# Antibody substitutions against a DUF771 protein

The target is a DUF771 domain-containing protein from Aerococcus, possibly just one domain of it.

Target sequence: METTSLINSLIAKEIELAIAEKEKKIKELEIASDKGSIGDMKWFCERTGMSANPAKDRILYPFRKELEGKLVKYPESSGSKWQFNKFLVNQWITENFERW

Starting antibody Fv, with heavy and light chains each numbered sequentially: VH: EVQLQESGPSLVKPSQTLSLTCSVTGDSITSNDWSWIRKFPGNKLEYMGYISPRGRTYYHPSLKSRISITRDTSKNQYYLQLNSVTTEDTATYYCARPPPDYWGQGTSVTVSS VL: DIVLTQSPATLSVTPGDSVSLSCRASQSVSDGFHWYQQKSHESPRLLIKYISQRESGIPSRFSGSGSGTDFTLSINSVETEDFGMYFCQQIYSPPYTFGGGTKLEIK

Modelled complex:
């Protein structure tokens, strides 16, 4: 009875540690998968849950001084594409969601 | 259908505070940015500022020492307060929903002794 | 501040004419650029957003074009209801500025 309880406690602890290690690895892989990737407006809309014009009105133009350059490349003309550094933009969204 | 309606005094004396109300129907004041724009004699438009869904404000730099945009979410209204007015503040004042796609009818305000 | 310069200040035309209104920005504004119409005794109305996107309910005779610093509003076959003031606006950099307007009037 006491030996079985100790074994169960050790097993539960080992499972907890394994889950924590896998969760850490999942987060590292998610971050790495975005590294170096470039998104377009469709990606940004999916990421923010907004359509393109609301995303421009509420995020992209009001916060331009923070976003333009390293995070977001704004189009020069009506035919040019928006480009997003997915890694940096995801980090910015996580840190700044409450502001928009 | 979204509708905006300005209300407030049509005449204000120099050095006093101009206070305007925008009543919004057909949309929630907490779901969009809401702005104040004025049109001077001679057709010059000036974007005065906005209030965001979370209550953050932006103000035109030339006005930021004297302007306040606030709201009352229970009344679905937002407000313009412009302190220490001069005759140069004489204009038609509009409330608007950015970009703006909806504008109020405008209210003419004269600053005069 | 980004200055928007509209030209001409006044444009006199006969209904049926096709016209172009110019707006120049003092620096690039990306696609943060809109056109408004204001008729007598009315509030401004959004016509074209983000350079070339016609607002819902705006007739197809209105179109917008341009890039960076040079923008054009075109009206193909002006109708009598089109007379009034036209304003451009940039929302690229605060303060968000407007052009001085072009008055479209009957010849």
């Amino acid at each position: 009875m006491e030996t079985t309880s100790l074994i169960n406690s050790l097993i539960a602890k080992e499972i907890e540690l394994a889950i924590a290690e896998k969760e850490k690895k999942i987060k590292e892989l998610e971050i790495a998968s975005d590294k170096g990737s470039i998104g377009d407006m469709k990606w940004f809309c999916e990421r923010t849950g907004m359509s393109a014009n609301p995303a421009k009105d509420r995020i992209l133009y009001p916060f331009r001084k923070e976003l333009e350059g390293k995070l977001v490349k704004y189009p020069e003309s009506s035919g040019s594409k928006w480009q997003f550094n997915k890694f940096l933009v995801n980090q910015w969204i996580t840190e700044n969601f409450e502001r928009w | 259908e979204v509708q905006l309606q300005e209300s407030g005094p049509s005449l204000v004396k120099p050095s006093q505070t101009l206070s305007l109300t925008c009543s919004v129907t057909g949309d929630s004041i907490t779901s969009n940015d809401w702005s104040w724009i004025r049109k001077f004699p001679g057709n010059k438009l000036e974007y005065m500022g906005y209030i965001s869904p979370r209550g953050r404000t932006y103000y035109h730099p030339s006005l930021k020492s004297r302007i306040s945009i606030t709201r009352d979410t229970s009344k679905n209204q937002y407000y313009l307060q412009l302190n220490s007015v001069t005759t140069e503040d004489t204009a038609t004042y509009y409330c608007a929903r950015p970009p703006p796609d909806y504008w109020g009818q405008g209210t003419s305000v004269t600053v005069s002794s | 501040d980004i200055v928007l310069t509209q030209s001409p200040a006044t444009l006199s035309v006969t209904p049926g004419d096709s016209v172009s209104l110019s707006c120049r920005a003092s620096q690039s504004v990306s696609d943060g650029f809109h056109w408004y119409q204001q008729k007598s005794h009315e509030s401004p109305r959004l016509l074209i957003k983000y350079i070339s996107q016609r607002e819902s309910g705006i007739p197809s005779r209105f179109s917008g074009s341009g890039s960076g610093t040079d923008f054009t509003l075109s009206i193909n076959s002006v109708e009598t209801e089109d007379f009034g003031m036209y304003f451009c606006q940039q929302i690229y950099s605060p303060p968000y500025t407007f052009g001085g307007g072009t008055k479209l009037e009957i010849k």

Every structure and binding effect here is computed, so however plausible, none has been measured.

## Light G32H, S93K and Y96I

Q: The starting design, our first parent, has no reliable pose, so its contacts are unknown. Do light G to H at position 32 (CDR-L1), with S to K at 93 and Y to I at 96 (CDR-L3), strengthen binding?

A: No, predicted binding gets weaker. The variant has no reliable pose either, leaving the loss unexplained.

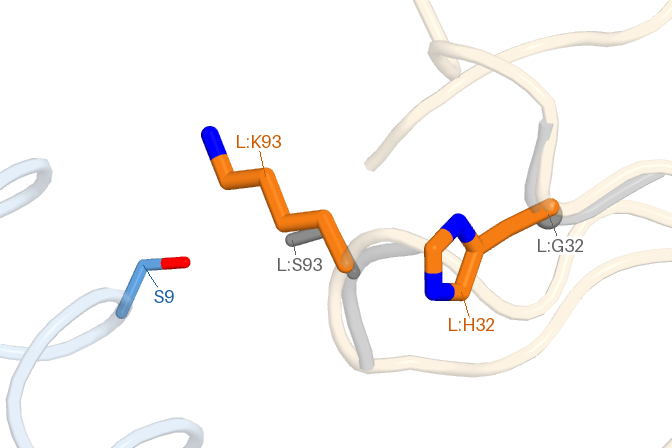
Light G32H and S93K near target S9, with the old binder laid onto the new pose (old side chains gray, new ones orange, target residues blue). Here and below, any dashes link polar atoms that lie close in one sampled model; only those that persist from model to model count as bonds in the text.

## Heavy S31Y and light Y92E

Q: Say we engineer in heavy S to Y at position 31 (CDR-H1) and light Y to E at 92 (CDR-L3), neither with known partners. Gain, loss, or no real change?

A: A predicted loss. One loop gains a ring while another trades its ring for a charge, and the placement stays uncertain.

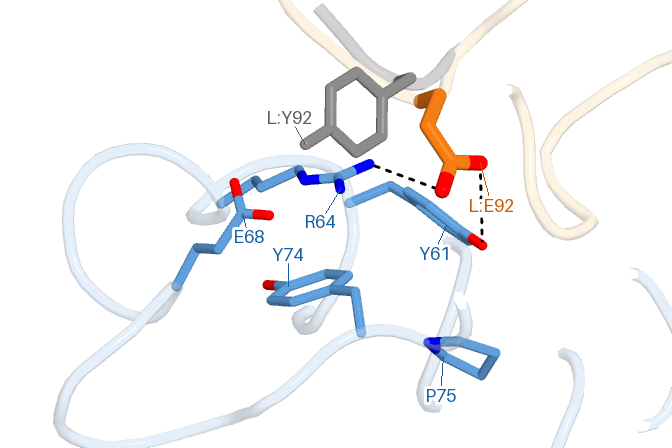
Light Y92E with target Y61, R64 and E68.

## Light Y92F

Q: Would light Y to F at position 92 alone, still without assigned contacts, bind weaker than the parent, or stronger?

A: Weaker, by the prediction. Only a hydroxyl is removed, suggesting that it matters, although no trustworthy pose shows why.

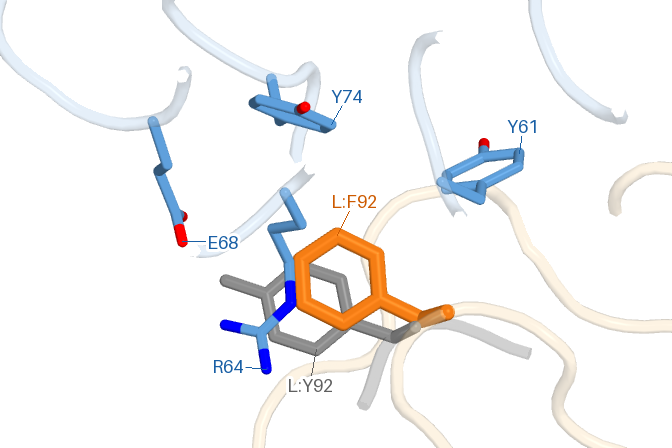
Light Y92F with target Y61, R64, E68 and Y74.

## Light G32W, Y50D and S52L

Q: What happens with light G to W at position 32, plus Y to D at 50 and S to L at 52 in CDR-L2, all with unknown partners?

A: Modelled binding gets weaker. Size and charge change together, and the unresolved docking cannot separate their effects.

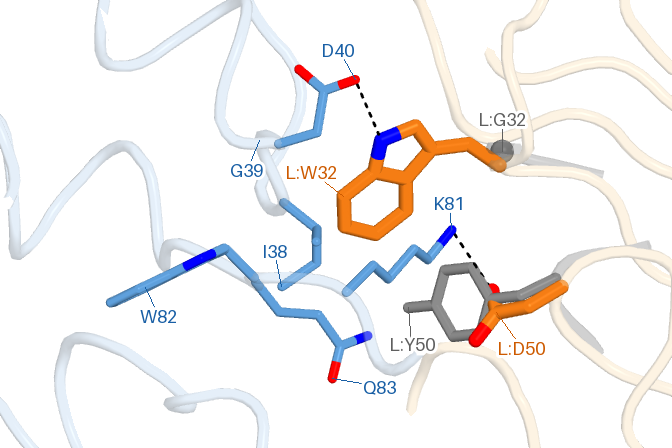
Light G32W and Y50D near target D40, K81 and W82, with the old binder laid onto the new pose.

## Heavy Y50S and R54K

Q: Do heavy Y to S at position 50 and R to K at 54, two CDR-H2 sites without established contacts, strengthen binding?

A: No, computed binding weakens. The pair removes a ring and preserves a positive charge, but yields no dependable interface to interpret.

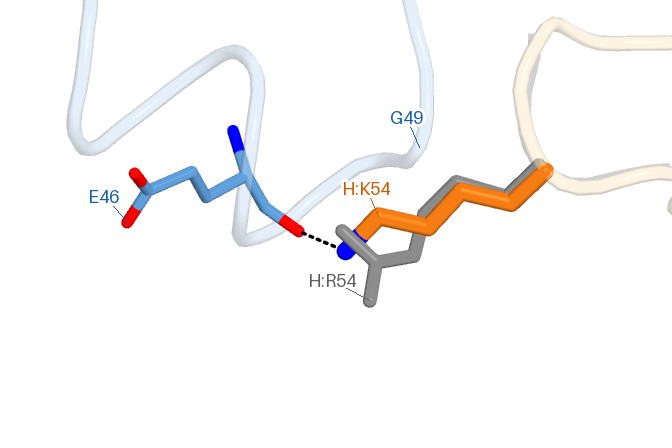
Heavy R54K near target E46 and G49, with the old binder laid onto the new pose.

## Light S28K, D31S and Y50I

Q: Say we introduce light S to K at position 28 and D to S at 31 (CDR-L1), plus Y to I at 50, none with known contacts. Gain, loss, or little change?

A: A loss is expected. CDR-L1 becomes more positive, but without a settled pose we cannot blame the charge.

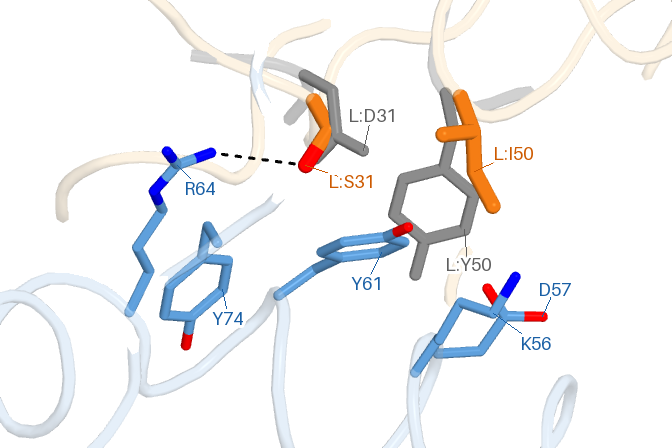
Light D31S and Y50I near target K56, D57 and Y61, with the old binder laid onto the new pose.

## Heavy R54N and light Y50Q

Q: Would heavy R to N at position 54 with light Y to Q at 50, both still lacking defined partners, bind weaker or stronger?

A: Weaker, most likely. Neutral amides replace a charge and a ring, and the model offers no firm structural explanation.

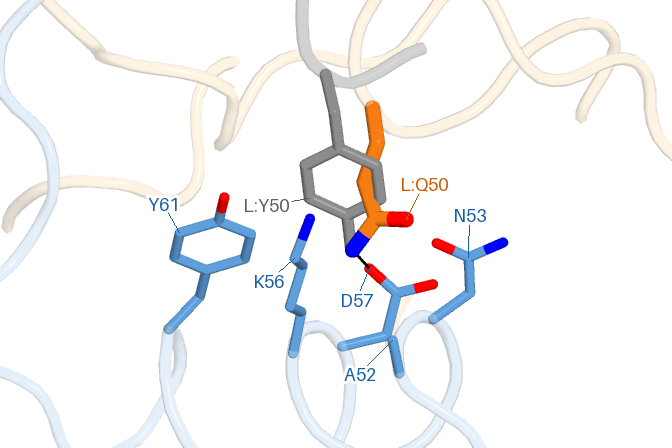
Light Y50Q with target N53, K56, D57 and Y61.

## Light I51F and Y92M

Q: What happens if we choose light I to F at position 51 (CDR-L2) and Y to M at 92, whose contacts are undetermined?

A: Predicted binding declines, and the pose remains doubtful. Methionine, like phenylalanine earlier, lacks the hydroxyl at 92, though light F51 could also be responsible.

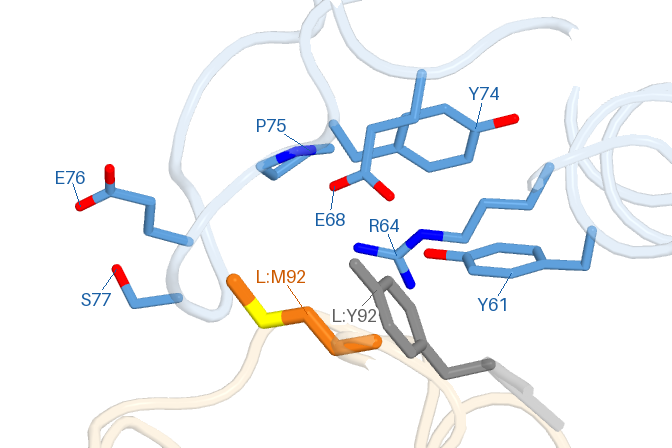
Light Y92M with target Y61, R64, E68 and P75.

## Heavy R56W, light D31V and K49G

Q: Do heavy R to W at position 56 (CDR-H2), light D to V at 31 and light K to G at 49 (framework), all without known partners, strengthen binding?

A: No, it is predicted to weaken. Three charged side chains disappear, but no credible pose tells us which mattered.

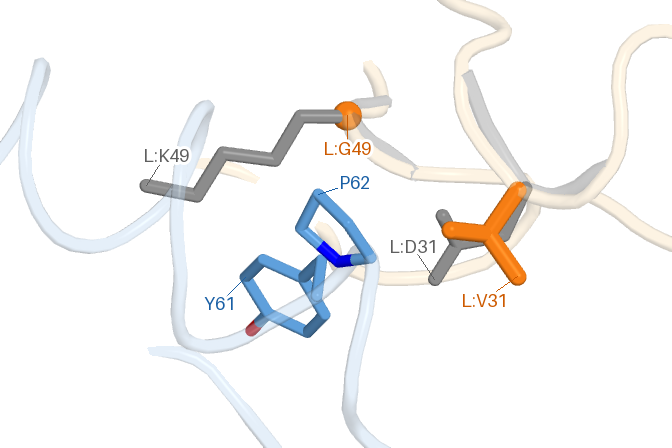
Light D31V and K49G near target Y61 and P62, with the old binder laid onto the new pose.

## Heavy D33Y

Q: Say we engineer in heavy D to Y at position 33, a CDR-H1 site with no assigned contacts. Gain, loss, or no real change?

A: A large predicted gain, and this variant becomes the parent. A defined pose emerges, with heavy Y33 lying against target R58 and P62 and hydrogen bonding to the R58 backbone.

An aspartate might seem the natural partner for arginine. Tyrosine, however, offers a broad face for both arginine and proline to rest on, plus a hydroxyl. That fit probably helps anchor the antibody, and since this substitution comes alone, the credit is its own.

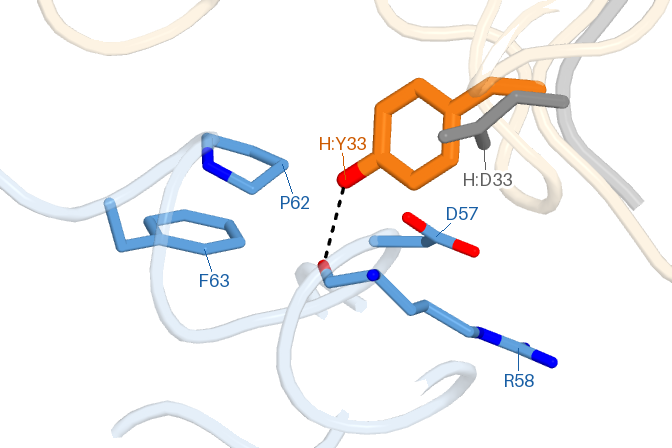
Heavy D33Y with target D57, R58, P62 and F63.

## Heavy P53A and light S93D

Q: Heavy P53 in CDR-H2 rests against target R58, and light S93 hydrogen bonds to target R64. Would heavy P to A at position 53 with light S to D at 93 bind weaker or stronger?

A: Stronger, the model suggests, and both substitutions carry forward. Heavy A53 has no lasting target contact, while light D93 forms salt bridges with target R64 and K65. A carboxylate beside these neighboring positive charges is the likelier explanation, though neither substitution is tested alone.

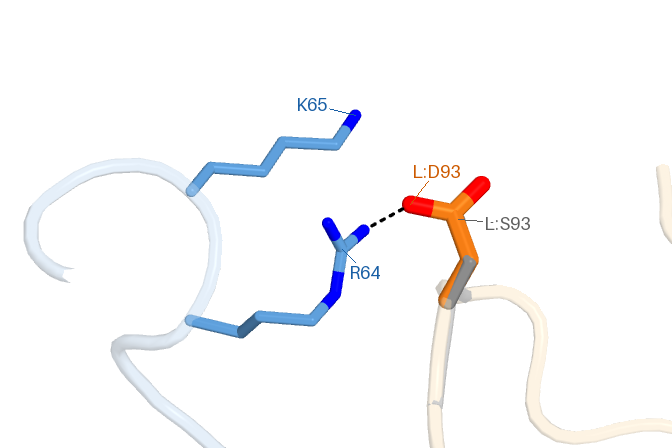
Light S93D with target R64 and K65.

## Heavy S31G, light Q53L and D93E

Q: Heavy S31 hydrogen bonds through its backbone to target R58, light Q53 (CDR-L2) hydrogen bonds to target N53, and light D93 pairs with target R64 and K65. What happens with heavy S to G at position 31, light Q to L at 53 and light D to E at 93?

A: Predicted binding gets much weaker, and the pose becomes unreliable. Glycine may loosen CDR-H1, leucine cannot make the side-chain hydrogen bond, and glutamate holds its charge farther out. Any could contribute; keeping a negative charge at 93 does not by itself protect the interface.

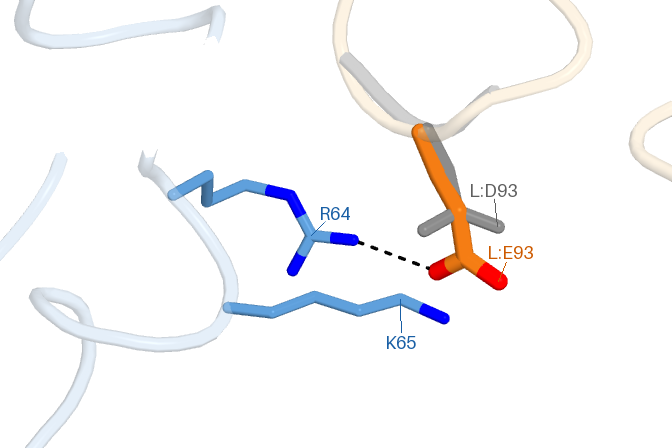
Light D93E with target R64 and K65.

## Light G32K, I91Y and D93K

Q: The light G32 backbone hydrogen bonds to target Y61, light I91 (CDR-L3) sits against that same tyrosine, and light D93 retains its salt bridges. Do light G to K at position 32, I to Y at 91 and D to K at 93 strengthen binding?

A: No, computed binding falls sharply, with no dependable pose left. Larger side chains may crowd target Y61, while lysine at 93 would face the like charges of target R64 and K65. Their separate costs are unknown.

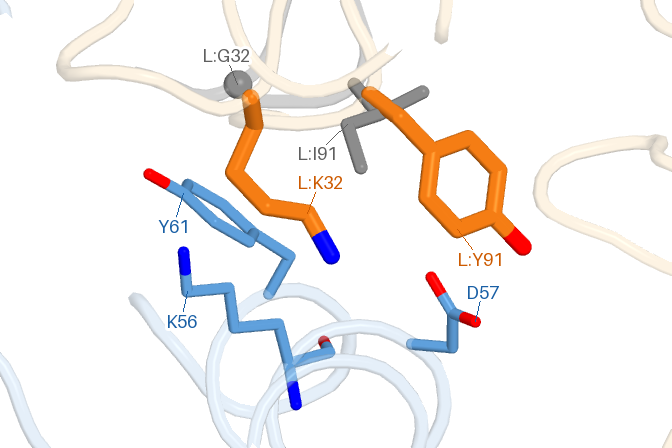
Light G32K and I91Y near target K56, D57 and Y61, with the variant laid onto the parent's pose.

## Light D31G and Y92F

Q: Light D31 forms a salt bridge with target K56, hydrogen bonds to Y61 and touches P75. Light Y92 nestles against target Y61, R64 and E68, hydrogen bonding to E68 and, through its backbone, to R64. Say we make light D to G at position 31 and Y to F at 92. Gain, loss, or little change?

A: A large predicted loss, and the docking turns uncertain. Glycine removes the carboxylate facing target K56, and phenylalanine removes the hydroxyl that presumably engages target E68. The earlier decline with light F92 alone fits this reading, but does not apportion the loss here.

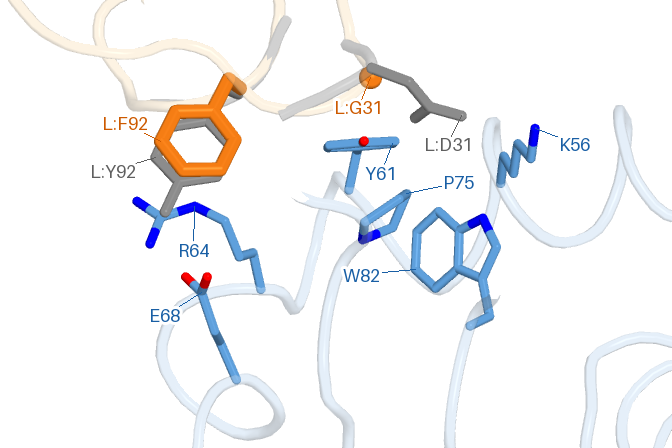
Light Y92F and D31G near target K56, Y61, R64 and E68, with the variant laid onto the parent's pose.

## Heavy N32D, P99S and light Q53F

Q: Heavy N32 (CDR-H1) only grazes target R58, heavy P99 (CDR-H3) just brushes target D57, and light Q53 hydrogen bonds to target N53. Would heavy N to D at position 32, heavy P to S at 99 and light Q to F at 53 bind weaker or stronger?

A: Stronger, as modelled, and all three are kept. Heavy S99 hydrogen bonds to target D57, and the unchanged light K49 gains a salt bridge to that same aspartate. Heavy D32 still only skims target R58, while light F53 makes slight contact with target N53 and K56.

Better polar pairing around target D57 plausibly explains the gain, although no substitution is isolated. The hydrogen bond from light Q53 appears dispensable in this combination.

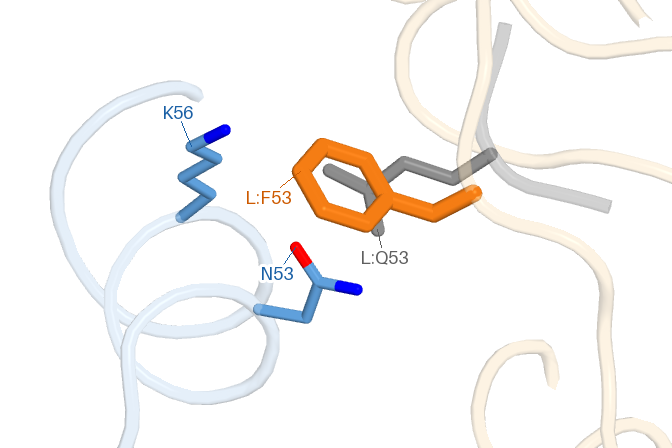
Light Q53F with target N53 and K56.

## The resulting design

This last variant is the best overall, with a confidently modelled interface and far better predicted binding than the start. It carries heavy D32, Y33, A53 and S99, with light F53 and D93.

Final sequence: VH: EVQLQESGPSLVKPSQTLSLTCSVTGDSITSDYWSWIRKFPGNKLEYMGYISARGRTYYHPSLKSRISITRDTSKNQYYLQLNSVTTEDTATYYCARPSPDYWGQGTSVTVSS VL: DIVLTQSPATLSVTPGDSVSLSCRASQSVSDGFHWYQQKSHESPRLLIKYISFRESGIPSRFSGSGSGTDFTLSINSVETEDFGMYFCQQIYDPPYTFGGGTKLEIK

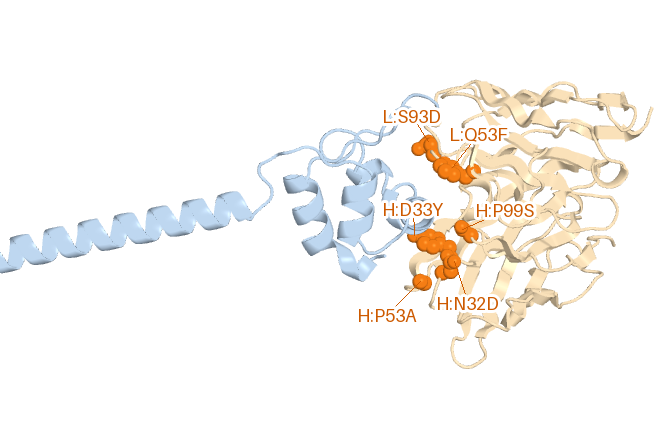
The final complex, with the target pale blue, the binder pale orange and side chains that differ from the start as orange spheres.

## What this target wants

The predictions favor an aromatic side chain against target R58 and P62. Tyrosine at heavy 33 is the best-supported choice, with the heavy S31 backbone also engaging R58.

They also favor a close fit around target Y61, supplied by light S30, D31, G32, Y50, I91 and Y92. Light 32 appears best left small, and light 92 as tyrosine, whose hydroxyl can reach target E68.

Around that core, the models favor complementary polar groups: aspartate at light 31 for target K56, aspartate at light 93 for target R64 and K65, and light K49, light Y50 and heavy S99 for target D57. Heavy R54 adds a hydrogen bond to the target E98 backbone.

The predictions argue against crowding target Y61, putting positive charge at light 93, or giving up light D31, Y50 or the Y92 hydroxyl. Most of those warnings come from combined substitutions, so they are less certain than the case for heavy Y33.